# Tuning a nanobody against a dinitrogenase iron-molybdenum cofactor protein

The target is a dinitrogenase iron-molybdenum cofactor protein from Spirochaetota.

Target sequence: MEQKKMKIAFPSNDRKHVEEHFGHAKEFVFCTLENGKVEATEYVTPPAHAPGVIPAFVHEQGASAIITGGMGGMAVDIFKGHGIDVILGATGTIEENLETFIKGDLESTGSVCDHSHDHG

Starting nanobody, numbered sequentially like the target: QLQLVESGGGLVQPGGSLRLSCEASGFTVFIAVMYWYRQAPGKQRELVAFIKFLGIIDYADSVKGRFTISRDNAKNTVYLQMNSLRPEDTAIYYCAKRLVRRGKRYLYWGKGTPVTVSS

This is the structural model for those sequences.
């Protein structure tokens, strides 16, 4: 039996728009989906950005995916090591991205950014 | 780079069973829309089944009750279990992934695996 419930993480500074860089976000918005509907939305302040810290935080919140504009290759690997799927190239609102995701139409369109020195 | 590699096809007698596999790389099957299509000689490709995230599944009427689509997220693989096979199931079976570019939907195709149901 396959799980019918999923939690998605979004970096956001205004609880409305998806941030381009996950490491610079003031908050993370966690949306829990069940049966194609948003069942819950949580706003959580992340810890200070350091290698591996934010992926571990997102994992501890129970998210299965993160949707953001861009991410460095090392961070992508760390998220994937936690079993968290990474969708890059996202723009616009969390609501728009969730609607597109629920339809199955959201693609990861950005190149993995190698910003190993981009620590904010 | 996206890749879809189908396997498990072959020759089987009517009433037999086969399990097709589609191993994916370059994306995660869990959050994708994945399909099985088939193409019989002289016919257009036709949808057999799909599986979407959260386990949403549907089948073509001609295979309901006989075929089961599933996935193994740890192996990044989609399966098609085909039971009670009939000669009309003879076709090349293709795994496909929905691909979206500039708001338009496309299918990214695997190479196909041939299935022959014959005495």
């Amino acid at each position: 039996m396959e799980q019918k419930k999923m939690k998605i993480a979004f970096p956001s500074n205004d609880r409305k728009h998806v941030e381009e860089h996950f490491g610079h976000a003031k908050e993370f918005v966690f949306c829990t989906l069940e049966n194609g509907k948003v069942e819950a939305t949580e706003y959580v302040t992340p810890p200070a950005h350091a290698p591996g810290v934010i992926p571990a935080f997102v994992h501890e919140q129970g998210a299965s995916a993160i949707i953001t504009g861009g991410m460095g290759g090392m961070a992508v690997d760390i998220f994937k090591g936690h079993g968290i799927d990474v969708i890059l190239g996202a723009t616009g609102t969390i609501e728009e991205n969730l609607e597109t995701f629920i339809k199955g139409d959201l693609e990861s369109t950005g190149s993995v950014c190698d910003h190993s020195h981009d620590h904010g | 780079q996206l890749q879809l590699v189908e396997s498990g096809g072959g020759l089987v007698q009517p009433g037999g069973s086969l399990r097709l596999s589609c191993e994916a790389s370059g994306f995660t099957v869990f959050i994708a829309v994945m399909y099985w299509y088939r193409q019989a000689p002289g016919k257009q490709r036709e949808l057999v089944a799909f599986i979407k995230f959260l386990g949403i599944i549907d089948y073509a009427d001609s295979v309901k009750g006989r075929f089961t689509i599933s996935r193994d997220n740890a192996k990044n693989t989609v399966y098609l279990q085909m039971n009670s096979l009939r000669p009309e199931d003879t076709a090349i079976y293709y795994c496909a992934k929905r691909l979206v570019r500039r708001g338009k939907r496309y299918l990214y195709w695997g190479k196909g695996t041939p299935v022959t149901v014959s005495s």

All structures and binding outcomes here are computed rather than measured.

## 1. F30D/L54Y

Problem: The starting nanobody is our template. Its F30, in CDR1, rests on target M6, while L54, in CDR2, lies against target K4, K5 and M6. What is the predicted outcome of F30D/L54Y?

Solution: Impaired binding is predicted, so the template stays. The mutant has no reliable pose, and the effects of the two mutations cannot be separated.

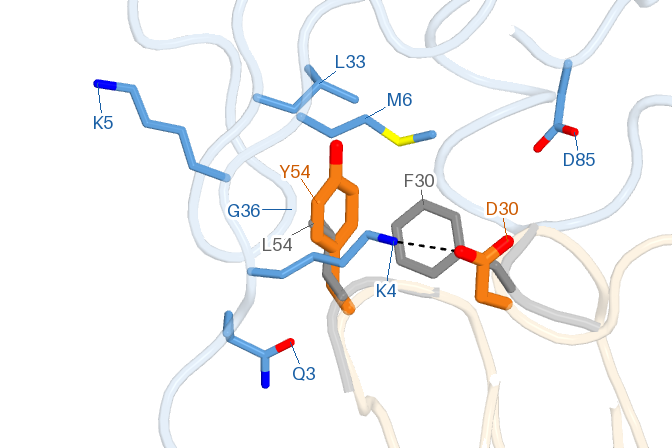
F30D/L54Y, with old side chains in gray, new ones in orange and target residues, including K4, K5, M6 and D85, in blue. Here and below, any dashes link polar atoms that lie close in one sampled model; the description keeps to bonds found in a majority of the models.

## 2. R105Y

Problem: Binder R105, in CDR3, forms a salt bridge with target D105. Say we introduce R105Y: gain, loss or no real change?

Solution: A large predicted loss, with no dependable pose. Tyrosine is uncharged, so losing the salt bridge is the likely cause.

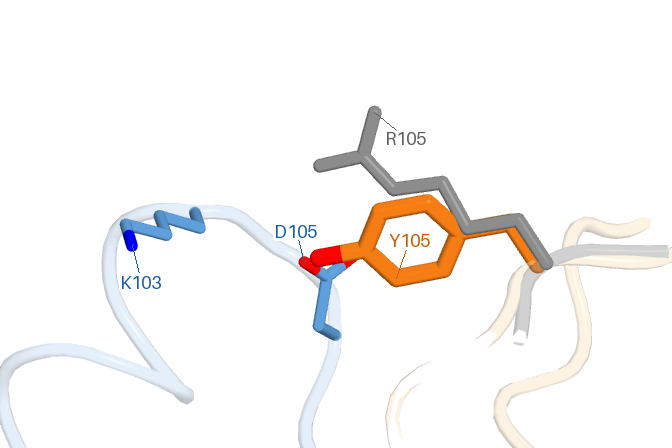
R105Y overlaid on the template pose, near target K103 and D105.

## 3. F53I/V100R

Problem: Binder F53, in CDR2, sits against the target's helical F101 and I102. V100, in CDR3, touches target D105 and hydrogen-bonds through its backbone to E107. Does F53I/V100R do anything to binding?

Solution: Yes, it greatly weakens predicted binding. No convincing pose emerges, and this pair alone cannot tell us which mutation is responsible.

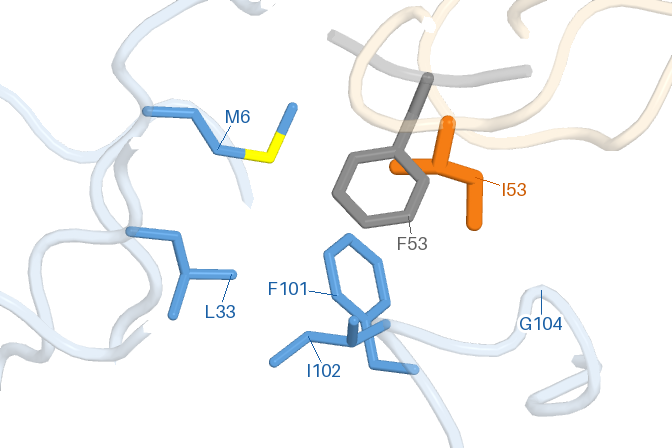
F53I beside target F101, I102 and G104.

## 4. F30P

Problem: Binder F30 lays its ring against target M6. Is the F30P mutant worth pursuing?

Solution: Not for binding, which is predicted to be about the same, so the template stays. The pose shifts, and proline only grazes target D85. The aromatic ring appears dispensable.

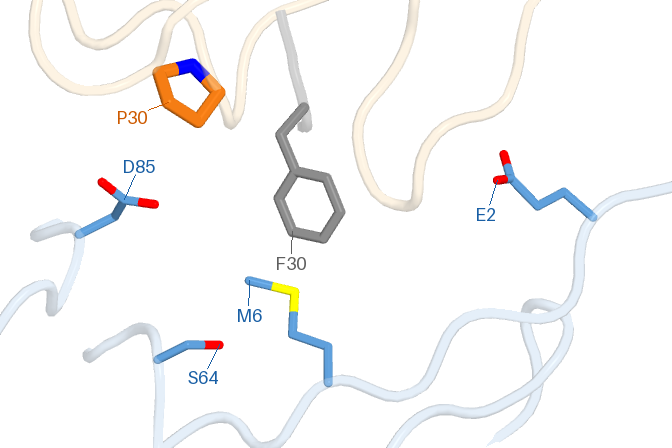
F30P near target M6, S64 and D85.

## 5. F30I/R105T

Problem: Binder F30 contacts target M6, and binder R105 pairs with target D105. How would you characterise the outcome of F30I/R105T?

Solution: Predicted binding is severely impaired, and the pose is uncertain. Given R105Y, the missing positive charge is the likelier culprit, although neither mutation is tested alone.

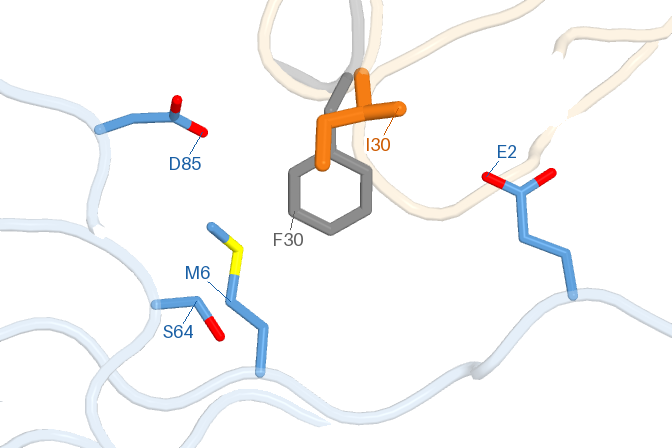
F30I overlaid on the template pose, near target M6, S64 and D85.

## 6. V100R/R102G

Problem: In CDR3, V100 meets target D105 and E107, while R102 has no lasting target contact. Does V100R/R102G bring a gain, a loss or no real change?

Solution: A large loss in modelled binding. The mutant cannot be placed reliably. Arginine may fit poorly at position 100, glycine may loosen the loop, or both.

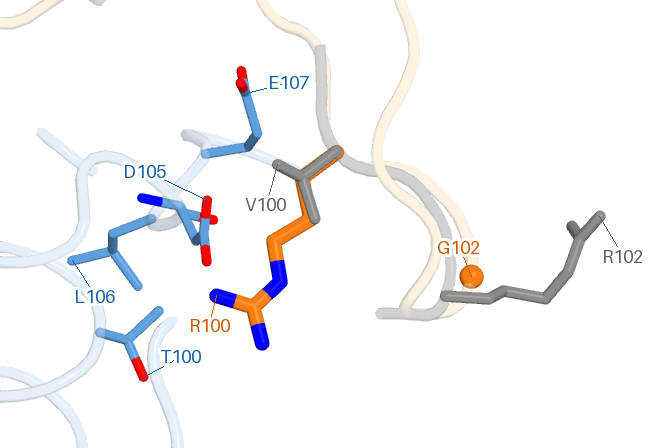
V100R/R102G overlaid on the template pose, near target D105, L106 and E107.

## 7. V100R

Problem: Binder V100 nestles against target D105, with its backbone bonded to E107. Does V100R alone affect binding at all?

Solution: Yes, it sharply weakens predicted binding, again without a trustworthy pose. This mutation could account for both double mutants that contain it. A compact side chain seems to suit the spot better than a long, charged one, despite the acidic neighbours.

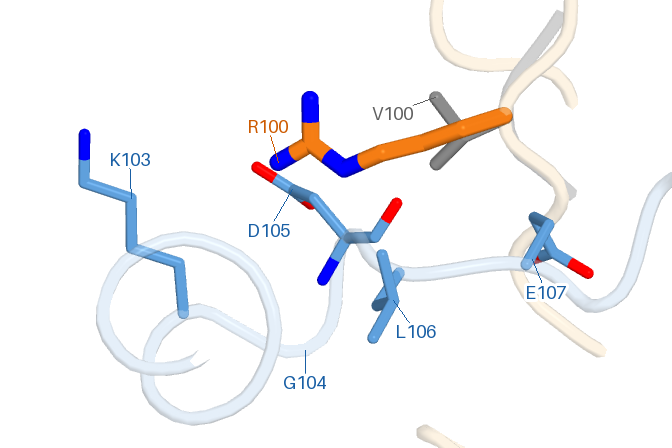
V100R overlaid on the template pose, beside target G104, D105 and E107.

## 8. L54K/V100L

Problem: Binder L54 touches target K4, K5 and M6, and binder V100 contacts target D105 and E107. Is L54K/V100L worth pursuing?

Solution: No, it is predicted to bind far worse, and no clear pose emerges. The target's lysines may repel the new one, or leucine may crowd position 100, but neither effect is isolated.

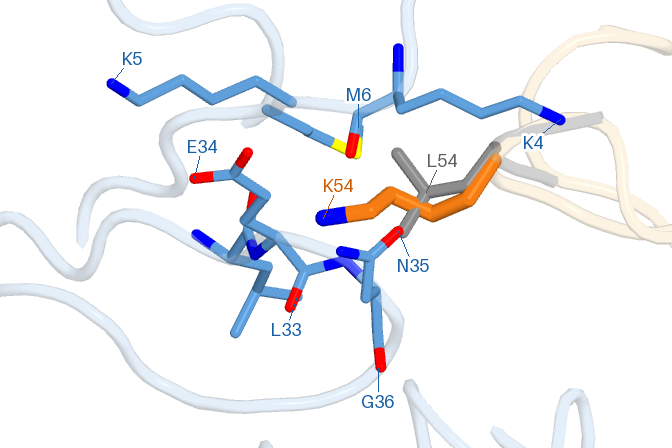
L54K overlaid on the template pose, near target K4, K5, M6 and L33.

## 9. T28S

Problem: Binder T28, in CDR1, leans on D85 in a target strand. What is the binding outcome of T28S?

Solution: Predicted binding improves greatly, and this mutant becomes the template. S28 hydrogen-bonds to target D85. Removing threonine's methyl group probably lets the hydroxyl turn toward the carboxylate.

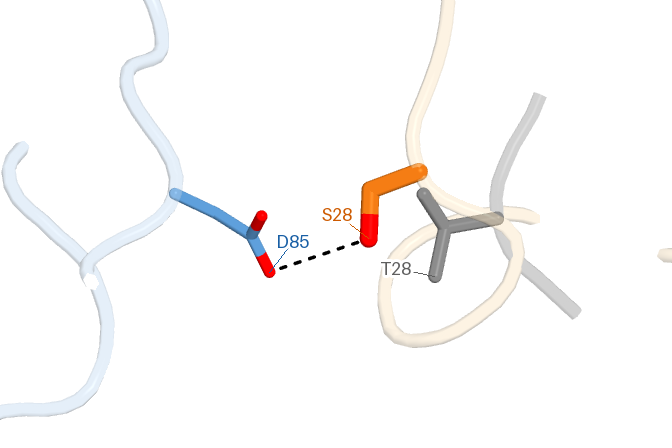
T28S beside target D85.

## 10. Y106H

Problem: Binder Y106, in CDR3, makes no consistent contact with the target. Say we introduce Y106H: gain, loss or no real change?

Solution: No real change is predicted, and the mutation is not kept. Histidine also fails to engage the target, which probably explains why the swap matters so little.

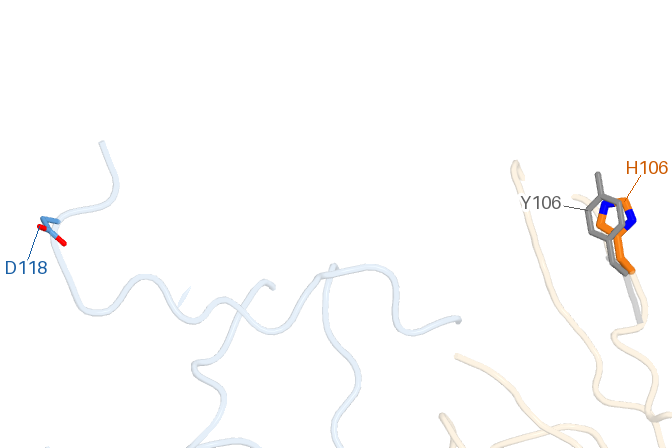
Y106H shown with target D118.

## 11. F53I/Y106S

Problem: Binder F53 rests on target F101 and I102, while binder Y106 has no steady partner across the interface. Does F53I/Y106S do anything to binding?

Solution: Yes, it strengthens predicted binding, and both mutations join the template. I53 touches target F101, and S106 remains unengaged. Nearby, binder L54 gains contact with target M6 and loses K5. The smaller isoleucine may let CDR2 settle differently, but the credit belongs to the pair.

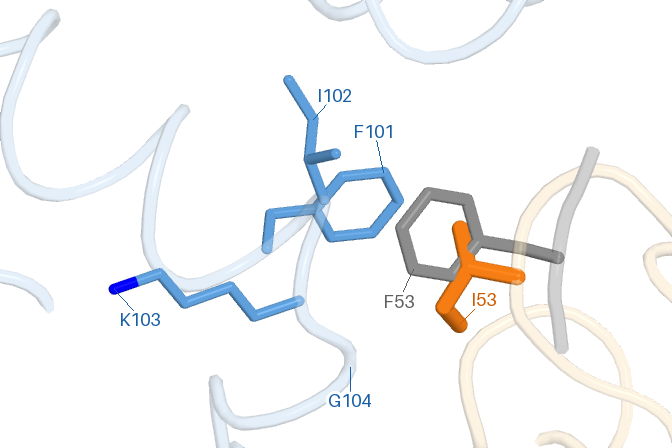
F53I beside target F101, I102, K103 and G104.

## 12. F30R

Problem: In the current template, binder F30 only brushes target D85. Is F30R worth pursuing?

Solution: Yes, it is predicted to bind better and becomes the template. R30 lies along target M6, hydrogen-bonds to the backbones of S64 and G83, and forms a salt bridge with D85. Binder L54 also regains target K5. Arginine likely suits this mixed surface because it offers a nonpolar stem and a charged, hydrogen-bonding tip.

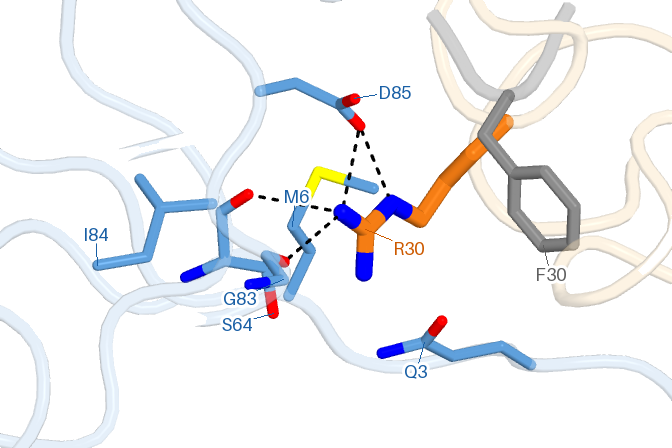
F30R among target M6, S64, G83 and D85.

## 13. L54G

Problem: Binder L54 now sits against the target strand residues K5, M6 and L33. How does L54G fare?

Solution: Computed binding is severely impaired. The pose shifts, with G54 making a backbone-to-backbone hydrogen bond to target N35. Binder R30 gains packing against target S64, but binder K97 loses its salt bridge to target E107. Leucine's side chain probably helps hold the whole nanobody in position.

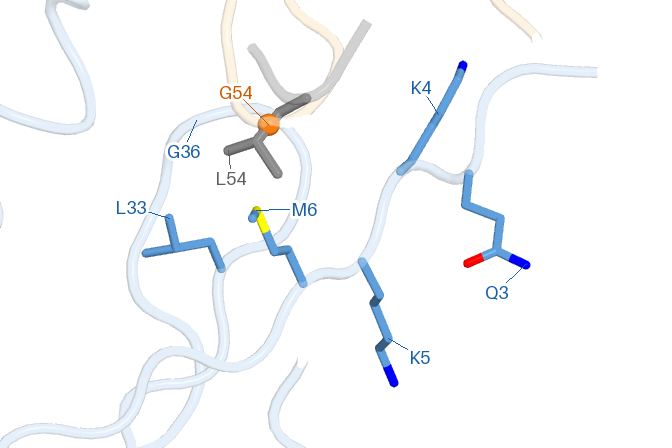
L54G near target K5, M6 and L33.

## 14. I31W

Problem: Binder I31, in CDR1, tucks against target M6, D85, I87 and F101. With I31W, should we expect a gain, a loss or no real change?

Solution: A large predicted loss. Tryptophan adds contacts with target S64 and A65 and a hydrogen bond to D85, but gives up I87. Binder R30 loses its hold on target M6 and the S64 and G83 backbones, bonding to Q3 instead, while binder L54 picks up target G36. The bulky ring seems to push its neighbour out of a favorable position.

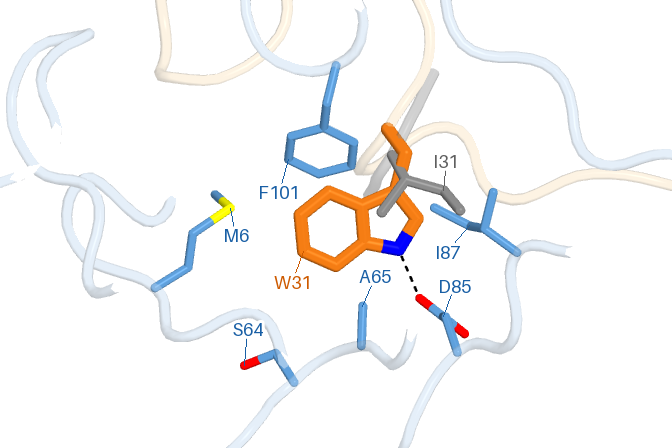
I31W among target M6, S64, A65, D85, I87 and F101.

## 15. V100R

Problem: Binder V100 packs against target D105 and E107 in the current template. Does V100R affect binding in this background?

Solution: Yes, it weakens predicted binding, though less drastically than before. R100 touches target D105, forms a salt bridge with it and hydrogen-bonds through its backbone to E107. Binder R30 also gains packing against target S64. These contacts look favorable and do not readily explain the loss, though valine's packing against E107 is gone.

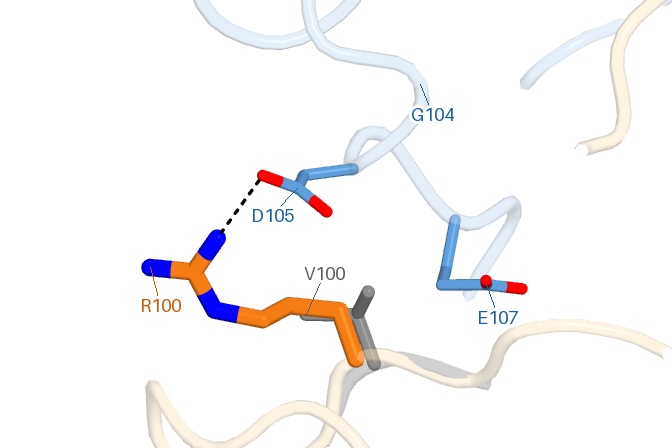
V100R beside target G104, D105 and E107.

## 16. I31L

Problem: Binder I31 contacts target M6, D85, I87 and F101, and leucine has the same atoms with different branching. Is I31L worth pursuing?

Solution: No, it is predicted to bind far worse. Leucine touches the same target residues, although binder L54 loses target K5. The contacts hardly explain so large a drop. Together with I31W, it suggests that the site depends on isoleucine's particular shape.

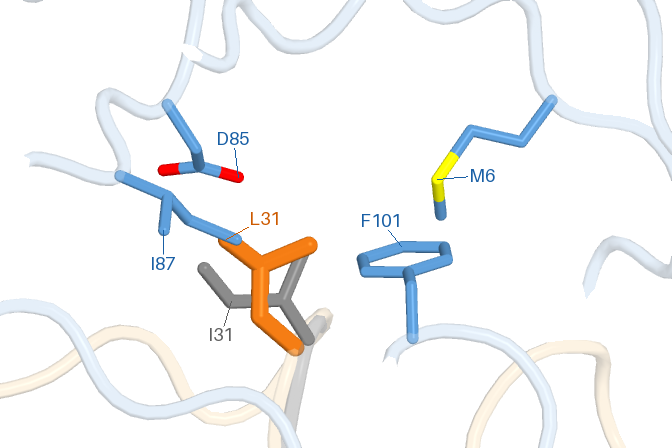
I31L among target M6, D85, I87 and F101.

## 17. G55Y

Problem: Binder G55, in CDR2, just skims target E2 and Q3. What is the binding outcome of G55Y?

Solution: Predicted binding is essentially unchanged, and the template keeps glycine. Tyrosine rests on target E2, and binder R30 adds packing against target S64. E2 lies at the chain's presumably flexible end, where extra contact may be worth little.

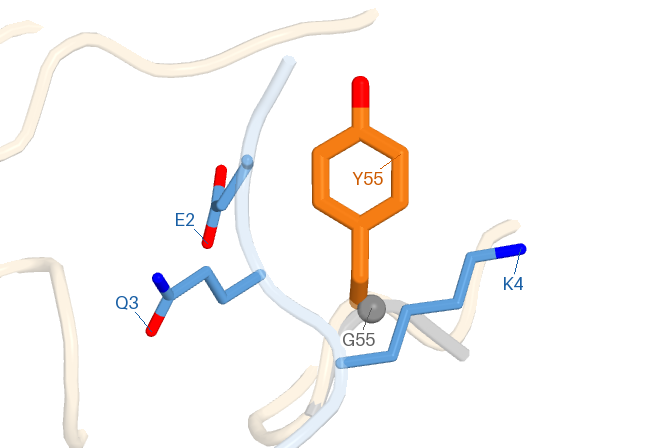
G55Y near target E2, Q3 and K4.

## 18. I51H/I53R

Problem: In CDR2, I51 makes glancing contact with target E2, and I53 now meets both target F101 and I102. Say we introduce I51H/I53R: gain, loss or no real change?

Solution: A large loss is predicted. H51 has no stable target contact, and R53 touches target I102 and K103 but leaves F101. Binder L54 gains target F101 and loses K5. A positive charge beside a hydrophobic patch and a lysine is plausibly costly, but histidine could also disturb the nanobody's own packing.

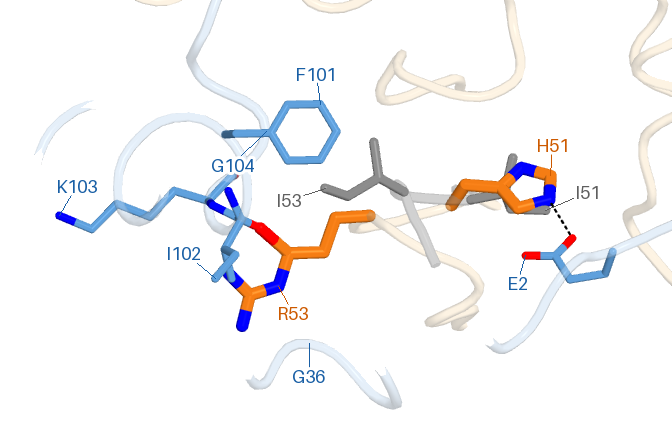
I51H/I53R near target E2, F101, I102 and K103.

## What this target wants

The best design overall carries T28S/F30R/F53I/Y106S. It is predicted to bind far better than the starting nanobody, and its interface is modelled with confidence.

Final sequence: QLQLVESGGGLVQPGGSLRLSCEASGFSVRIAVMYWYRQAPGKQRELVAFIKILGIIDYADSVKGRFTISRDNAKNTVYLQMNSLRPEDTAIYYCAKRLVRRGKRSLYWGKGTPVTVSS

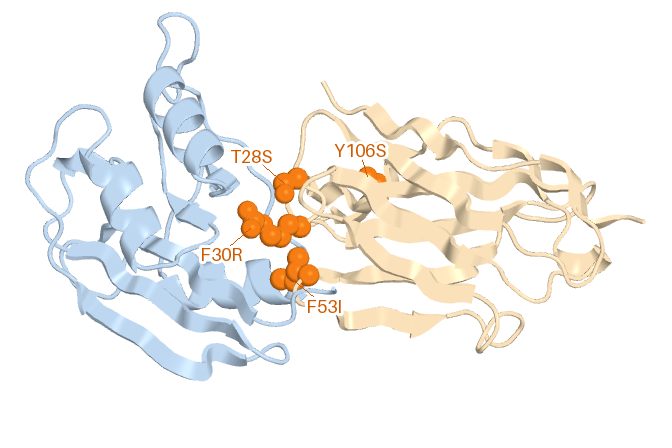
The whole final complex, with the target in pale blue, the binder in pale orange and side chains that differ from the start as orange spheres.

Around target D85 and M6, the predictions favor a closely fitted CDR1. That means a small hydroxyl side chain at S28, an arginine at position 30 that reaches both the carboxylate and nearby backbone, and isoleucine at position 31. In CDR2 they favor hydrophobic side chains, with I53 against target F101 and I102 and L54 against target K5, M6 and L33, although the benefit of F53I is seen only alongside Y106S.

The target's acidic loop is met by positive charge from CDR3: binder R98 and R105 pair with target D105, and binder K97 with target E107, with a compact valine at position 100. Binder R71 also pairs with target E2, and binder V33 touches target G104. Of these residues, only R105 and V100 are tested by mutation.

The predictions argue against removing the charge at binder position 105, stripping the side chain from 54, enlarging or rebranching 31, and placing arginine at 100, even where it can form a salt bridge.